# Mutating a minibinder against a phage gp6-like head-tail connector protein

The target was a phage gp6-like head-tail connector protein.

Target sequence: MTLEELKLAMRIDHNFDDGFIQRLKDTAEDYIKDAVTLSPNRDAFFQNNPKFDTAVMFLVGAWYEQRVSSMDKALQEIPFGVTNFIQQFRGAYTDGI

Starting minibinder: SDEPATPEEIDAVADEFRGRFRRLRDEFLSGDGDKAEERELLDFGEEQLEYFVDAARAGEISLSQLRRLLRLFYRIVRVILRMIRARR

Folding the sequences together gives this model.
């Protein structure tokens, strides 16, 4: 999922926040992946994964709407529902078998 | 932060978004071709919709939070469905 696809879902039509949104995206991806598994093989499960992209966009979208000021503040403000995404990914996770 | 929602208020919001997801399902699963990815995402989305509704019924989130979460989630699922279709 690209930055421009994320901005489309958030209905952002400017680039003033691109650096910040990119950092939120990277933070959301790592947060979800780390919560699901620490396996060194995990990236294959999340690559080209529409459910994962949905969860990332949800997390970033909620953070941006709440106007979190930093990555540290974002990680203190996990919106309702993210744990349910994580549990579903844990249940589906395989190391590429 | 809002007062607990009544069952009628929760049901009205839930039915509105169930209708929106039903229309997404009709739009993206119609026609010829393999729709397995779209169906899987829609099933995931509808399950998550009901999870949010159940949370509001349990008083875990307010009615205003329910609306905000469902509106954001619906928009995201629609964008992802369009991305899946566009890759074909």
């Amino acid at each position: 999922m690209t930055l421009e696809e994320l901005k489309l879902a958030m209905r952002i039509d400017h680039n003033f926040d691109d650096g910040f949104i990119q950092r939120l995206k990277d933070t959301a991806e790592d947060y979800i992946k780390d919560a699901v598994t620490l396996s060194p093989n995990r990236d294959a499960f999340f690559q080209n994964n529409p459910k994962f992209d949905t969860a990332v966009m949800f997390l970033v979208g909620a953070w941006y709407e709440q106007r979190v000021s930093s990555m540290d503040k974002a990680l203190q403000e996990i919106p309702f529902g993210v744990t349910n995404f994580i549990q579903q990914f844990r249940g589906a996770y395989t190391d590429g078998i | 932060s809002d007062e607990p929602a009544t069952p009628e208020e929760i049901d009205a919001v839930a039915d509105e978004f169930r209708g929106r997801f039903r229309r997404l399902r009709d739009e993206f699963l119609s026609g010829d071709g393999d729709k397995a990815e779209e169906r899987e995402l829609l099933d995931f989305g509808e399950e998550q919709l009901e999870y949010f509704v159940d949370a509001a019924r349990a008083g875990e989130i307010s009615l205003s939070q329910l609306r905000r979460l469902l509106r954001l989630f619906y928009r995201i699922v629609r964008v992802i469905l369009r991305m899946i279709r566009a890759r074909r």

All structures and outcomes described here were computed rather than measured, and remain unverified predictions.

## Binder helix 3 and the target's Met57 and Phe58

The first mutant, E40D+R68S+F73L+I80V, was superior to the starting design by the score and became the reference, the design on which further mutations were made. Binder Asp40 kept the salt bridge to target Lys51, while position 68 made no lasting contact before or after. Leu73 only grazed the target's Phe58 and Phe85, where phenylalanine had packed, and Val80 held target Pro50 and Met57 but gave up Asp53. Elsewhere, binder Phe44 reached target Phe89, and binder Gln48 hydrogen-bonded to the backbone of target Gly81. Smaller side chains may have let the helices settle differently.

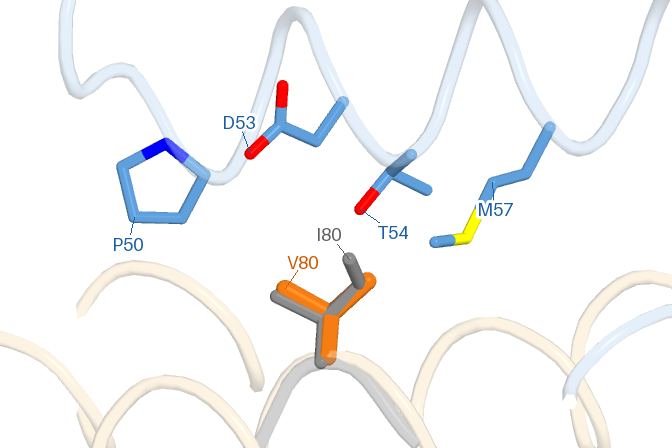
I80V beside target Pro50, Asp53, Thr54 and Met57, with the old side chain gray, the new one orange and target residues blue. Dashes in these pictures mark polar contacts in a single prediction; a bond that most other predictions lack is treated as absent in the text.

L69S was predicted to boost binding and was carried forward. Binder Leu69 had touched target Phe58 and Phe80; serine kept only Phe58, while binder Tyr51 gained contact with target Gly81. Removing a hydrophobic side chain beside aromatic rings usually costs something, so the contacts do not readily explain this gain.

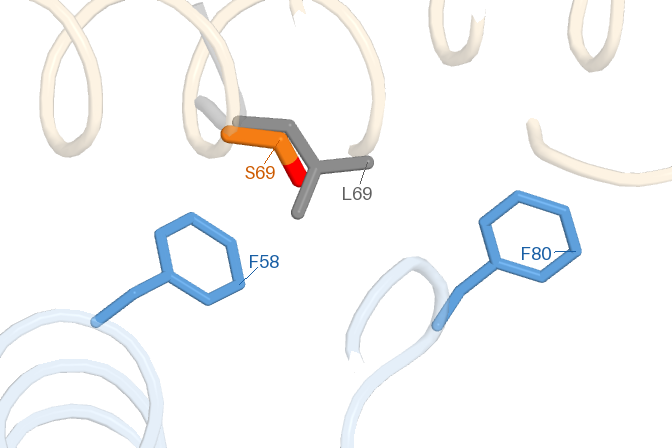
L69S with target Phe58 and Phe80.

## Binder helix 2 along the target's Phe80 to Phe89

Q48N+F52L+I76A left the score about level, and the reference stayed. The binder's shorter Asn48 hydrogen-bonded to target Asn84 and Gln88 instead of Gly81 and Asn84. Binder Leu52 and Ala76 both fell short of target Phe58, but binder Leu73 now rested against it. A salt bridge formed between binder Arg71 and target Glu65 as another, between binder Arg87 and target Glu5, disappeared. Gains and losses may have cancelled.

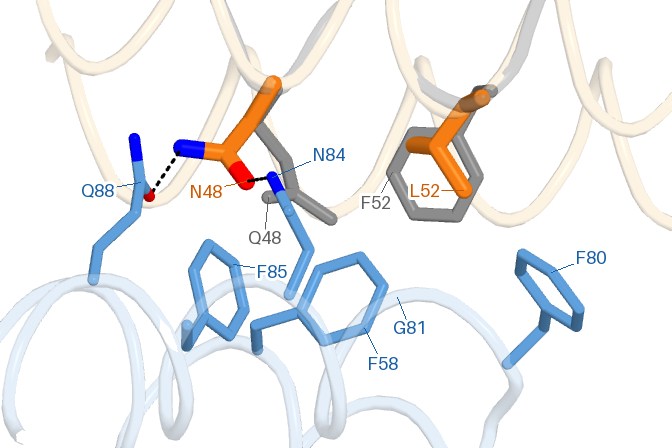
Q48N+F52L with target Phe58, Phe80, Gly81, Asn84, Phe85 and Gln88.

F44S+E60S+R75E was predicted to diminish binding greatly. The ring of binder Phe44 had lain among target Lys51, Thr54, Phe85, Gln88 and Phe89, whereas serine managed only contact with Lys51 and a hydrogen bond to Gln88. Binder Ser60 still touched target Phe80, and Glu75 formed a salt bridge with target Arg11. Emptying the partly aromatic site around position 44 was the likeliest cause, though that mutation was not tested alone.

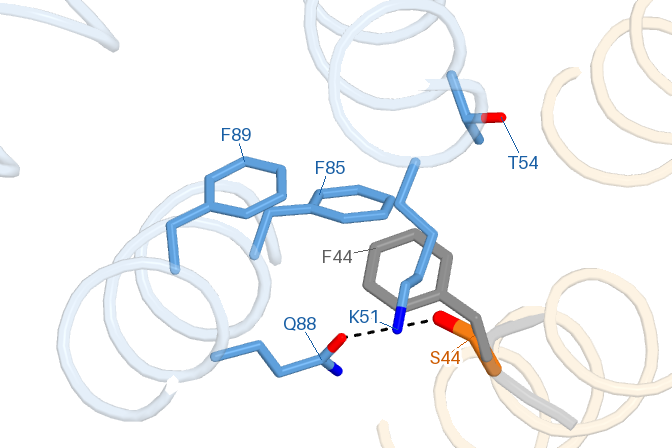
F44S among target Lys51, Thr54, Phe85, Gln88 and Phe89.

By the score, Y51K was inferior to the reference. Binder Tyr51 had covered target Phe80, Gly81 and Asn84, and lysine retained only Asn84. The neighboring binder Gln48 also lost its hydrogen bonds to Gly81 and Asn84, turning to target Gln88. A flexible, charged side chain seemed a poor replacement for a ring lying against this target loop.

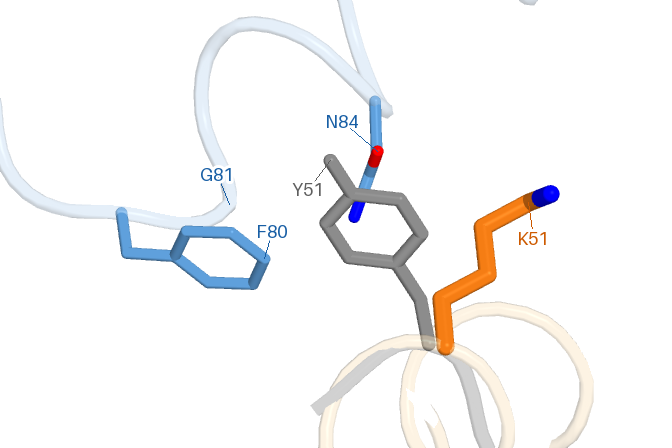
Y51K beside target Phe80, Gly81 and Asn84.

## Around the target's Arg11, Gly61 and Gln88

The mutant E37D+E47T+R75F+M83L was predicted to be harmful. Binder Phe75 stayed against target Ala9 and Arg11, removing a close pairing of positive charges without offering a complementary one. Binder Leu83 kept target Glu5 but lost Met57, Asp37 lost a faint contact with target Pro50, and Thr47 settled against target Gln88. The binder's Leu41 and Leu72 also slipped off target Pro50 and Gly61, respectively. These scattered losses may have outweighed the relief from repulsion.

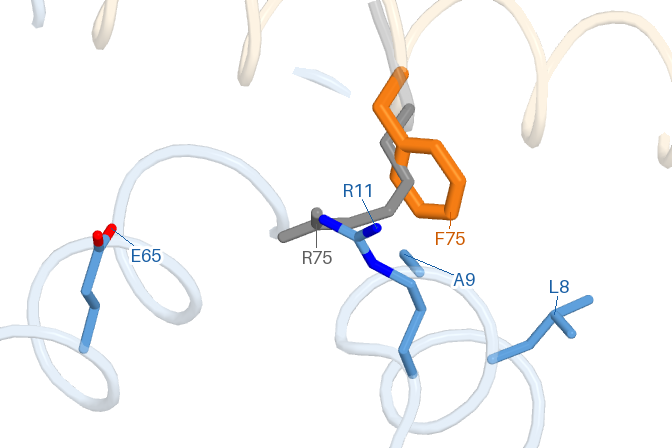
R75F with target Leu8, Ala9, Arg11 and Glu65.

F44Y+E47T+L72Q+R87M came out far inferior by the score. Binder Tyr44 kept most of the old ring's partners but lost target Phe89, and position 47 still only brushed target Gln88. Binder Gln72 hydrogen-bonded to the backbone of target Phe58 while abandoning Gly61 and Ala62, and Met87 could not keep the salt bridge to target Glu5. Added polarity at the well-packed binder positions 44 and 72 was a plausible, unproven cause.

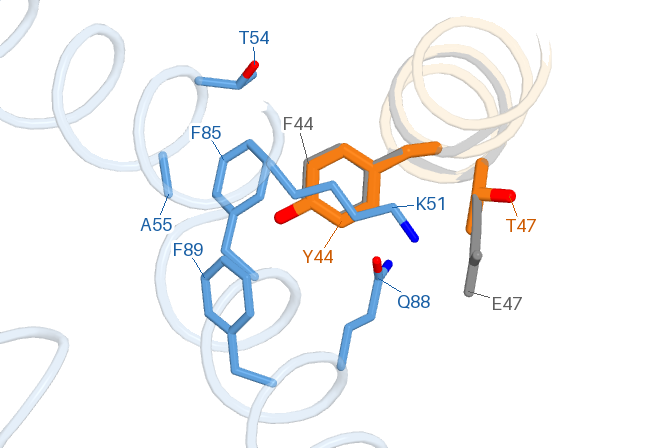
F44Y+E47T with target Lys51, Thr54, Ala55, Phe85, Gln88 and Phe89.

## The target's Phe80 loop and Phe58

Q48N+Y51V+I76A was predicted to be harmless but no real help, and it was not kept. Binder Val51 lost target Gly81 yet, unlike lysine, stayed on Phe80, suggesting that nonpolar contact mattered more there than an aromatic ring. Binder Asn48 again bonded to target Asn84 and Gln88, and Ala76 again let go of target Phe58. The salt bridge from binder Arg71 to target Glu65 reappeared, and that from binder Arg87 to target Glu5 was lost.

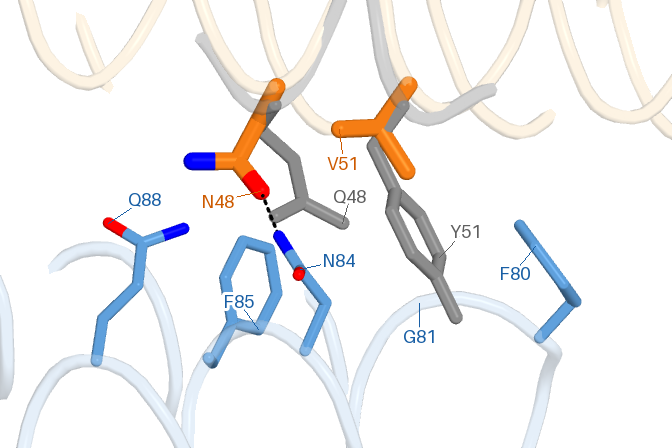
Q48N+Y51V with target Phe80, Gly81, Asn84, Phe85 and Gln88.

On its own, F52L made little difference to the score, leaving the reference in place. Binder Phe52 had spanned target Phe58, Phe80 and Gly81, while leucine reached only Phe80. A smaller hydrophobic side chain was apparently enough at this position.

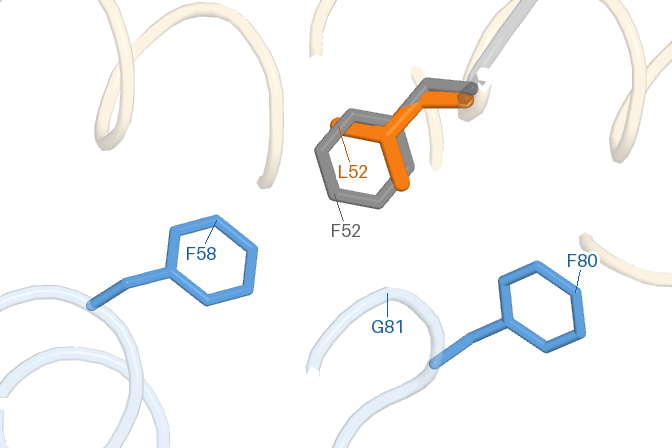
F52L beside target Phe58, Phe80 and Gly81.

With F52W+S69I+R75E, predicted binding diminished sharply. The binder's bulky Trp52 touched target Phe58 but lost Phe80 and Gly81. Binder Ile69 also lay against Phe58, and Glu75 paired with target Arg11. Farther along helix 2, binder Leu41 lost target Pro50 and Lys51, and binder Phe44 lost Lys51 too. Extra bulk at positions 52 and 69 may have shifted the helix, at a cost the salt bridge could not repay.

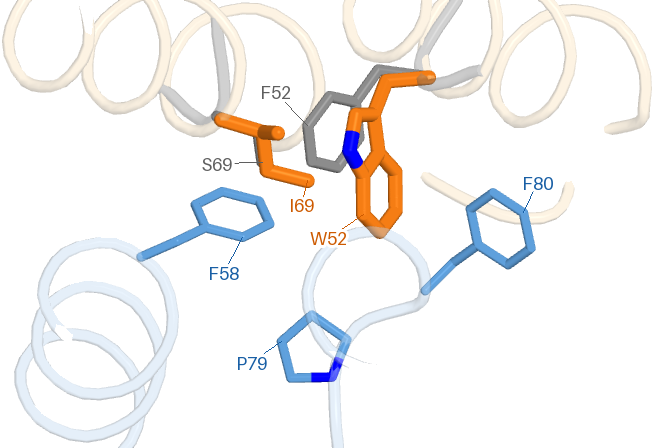
F52W+S69I with target Phe58, Pro79 and Phe80, the old binder laid onto the new pose.

E37D+E47Y+I76F was about even with the reference by the score and was set aside. Binder Phe76 left target Thr54 and extended to Ala9 and Gly61, keeping Met57 and Phe58. Meanwhile, binder Leu72 lost Gly61, and binder Val79 traded target Leu8 for Met57. On helix 2, Tyr47 leaned on target Gln88 and Asp37 had no stable partner. The larger ring at 76 seemed mostly to redistribute the packing among neighbors.

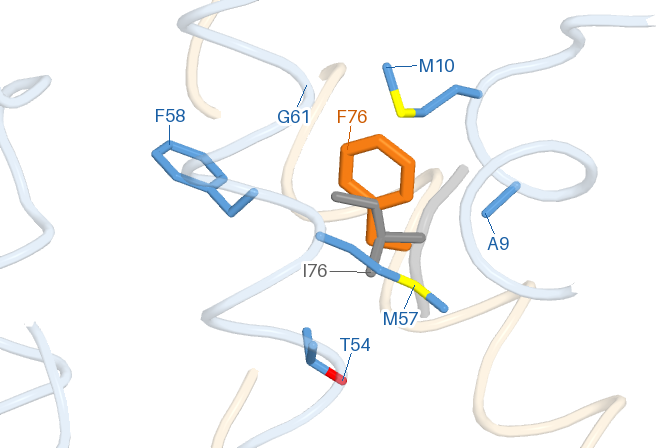
I76F among target Ala9, Met10, Thr54, Met57, Phe58 and Gly61.

The prediction for F52R+L72V+I84L was diminished binding. Binder Arg52 kept only target Phe80, as the tolerated leucine had, but brought a charge to a hydrophobic patch. The shorter binder Val72 lost target Gly61 and Ala62, while Leu84 preserved contact with target Pro50. Binder Gln48 and Tyr51 both lost target Gly81. Either the new charge or the reduced reach at 72 could have been responsible.

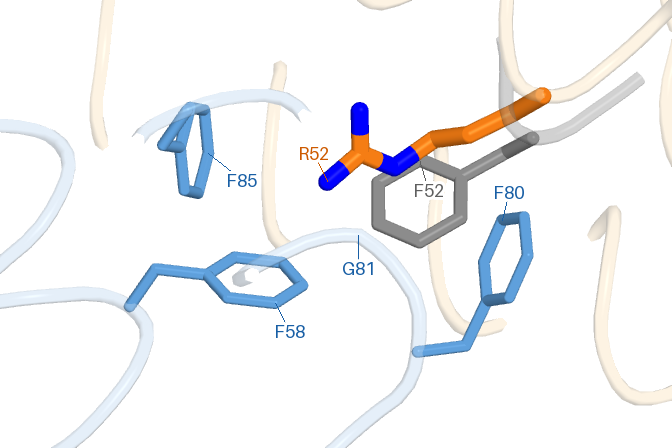
F52R with target Phe58, Phe80, Gly81 and Phe85.

## Around the target's Pro50, Lys51 and Met57

D40Y+F52M+V79F was predicted to be very harmful. Binder Tyr40 gave up the salt bridge to target Lys51 for a glancing contact, and Met52 kept target Phe58 and Phe80 but not Gly81. Binder Phe79 added target Met57 to Leu8 and Ala9, yet the binder's Leu41, Glu60 and Arg87 lost target Pro50, Phe80 and Glu5, respectively. Lost charge pairing, or a large ring wedging the surfaces apart, might explain the result.

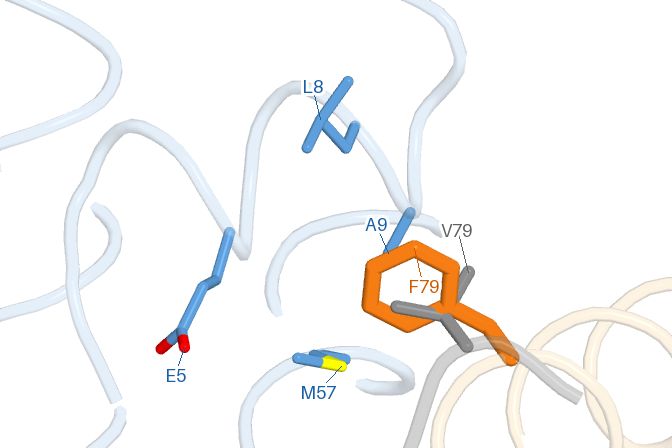
V79F beside target Glu5, Leu8, Ala9 and Met57.

L41D+F52M+E60D+L73I was far inferior by the score. No reliable binding arrangement emerged, so its contacts could not be read. In the reference, binder Leu41 had rested on target Pro50 and Lys51, Phe52 and Glu60 had both met target Phe80, and Leu73 had made only light contact. A carboxylate in place of Leu41 may have been costly, but the other mutations could have contributed.

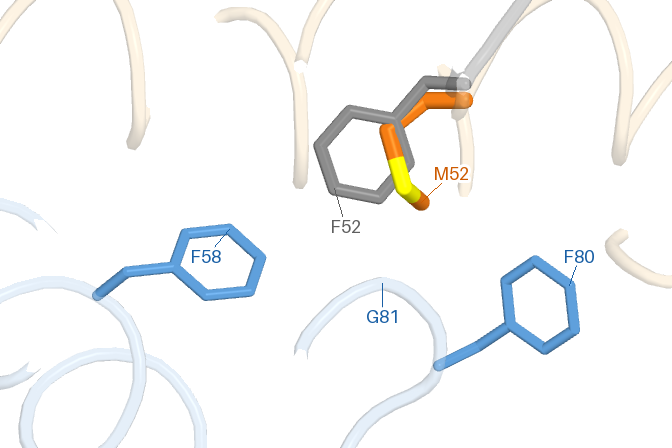
F52M with target Phe58, Phe80 and Gly81.

A large drop in binding was predicted for L41R+I76V+M83W. This mutant could not be placed reliably on the target either. Binder Ile76 had tolerated both smaller and larger replacements in other mutants, which cast suspicion on the charge at 41 or on tryptophan where Met83 had met target Glu5 and Met57.

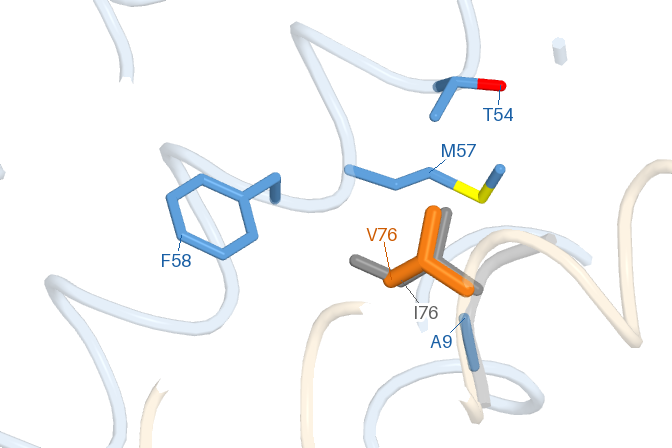
I76V with target Ala9, Thr54, Met57 and Phe58.

## Binder helix 3 and the target's Ala9 and Arg11

Y51R+R75W+V79L+V80I proved far inferior to the reference by the score. Like lysine before it, binder Arg51 lost target Phe80 and Gly81, and binder Gln48 again lost its hydrogen bonds to target Gly81 and Asn84. On helix 3, Trp75 bonded to the backbone of target Ala9, Leu79 kept the same partners, and Ile80 added target Asp53 and Thr54. The repeated pattern pointed to position 51, although crowding along helix 3 may have added to the loss.

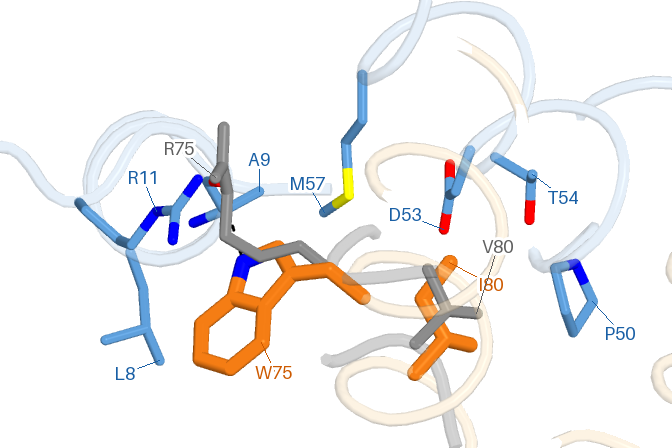
V80I+R75W with target Leu8, Ala9, Arg11, Pro50, Asp53, Thr54 and Met57.

A55G+R75E+I76A was predicted to be helpful and became the reference. Binder Glu75 replaced repulsion from target Arg11 with a salt bridge, though binder Arg78 now sat near that same positive charge. Binder Ala76 kept target Thr54 and Met57, Val79 gained Met57, and Gly55 only skimmed target Phe80. As in the other Ala76 mutants, binder Arg71 paired with target Glu65 while binder Arg87 lost target Glu5. Better charge matching plausibly helped, but R75E had also appeared in two far inferior mutants and was never tested alone.

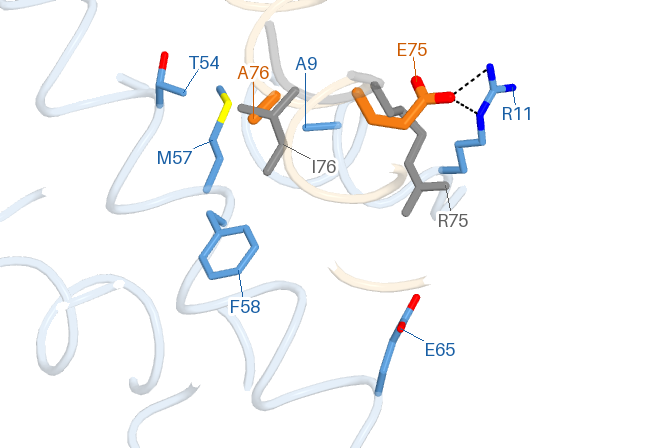
I76A+R75E with target Ala9, Arg11, Thr54, Met57, Phe58 and Glu65.

## The whole interface

That mutant was the best overall and far superior to the start by the score. It carried E40D+A55G+R68S+L69S+F73L+R75E+I76A+I80V.

Final sequence: SDEPATPEEIDAVADEFRGRFRRLRDEFLSGDGDKAEERDLLDFGEEQLEYFVDGARAGEISLSQLRSSLRLLYEAVRVVLRMIRARR

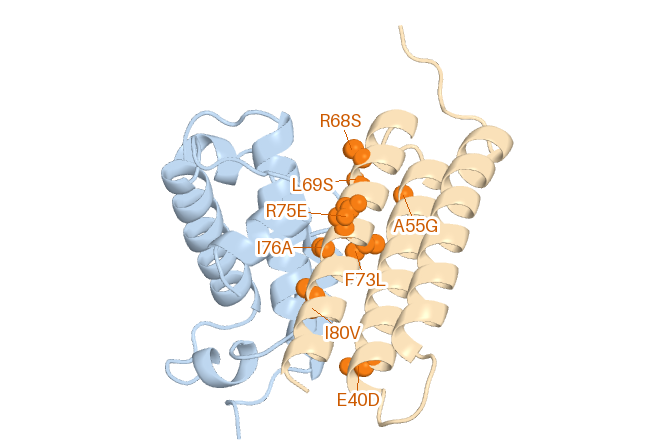
The final complex, with the target pale blue, the binder pale orange and side chains that differ from the start as orange spheres.

On binder helix 2, the predictions favored Phe44 in the site lined by target Thr54, Phe85 and Phe89, with Leu41 on target Pro50 and an acid at 40 facing target Lys51. They also favored an amide at 48 to hydrogen-bond with target Asn84, and largely nonpolar side chains at 51 and 52 against target Phe80. Tyrosine and phenylalanine filled those places, with valine and leucine, respectively, tolerated.

On binder helix 3, they favored Leu72 across target Phe58, Gly61 and Ala62, and modest side chains nearby: Ser69, Leu73, Ala76, Val79 and Val80. Only serine's benefit was isolated, and position 76 accepted a range of sizes. At the edge, the preferred design matched binder Glu75 to target Arg11 and binder Arg71 to target Glu65.

The predictions argued against positive charge at binder position 51. With less certainty, since the mutations came in groups, they also disfavored charge at 41 or 52, polar replacements at 44 or 72, and extra bulk at 52, 69 or 79. Overall, they favored complementary charges only when the hydrophobic packing between them stayed intact.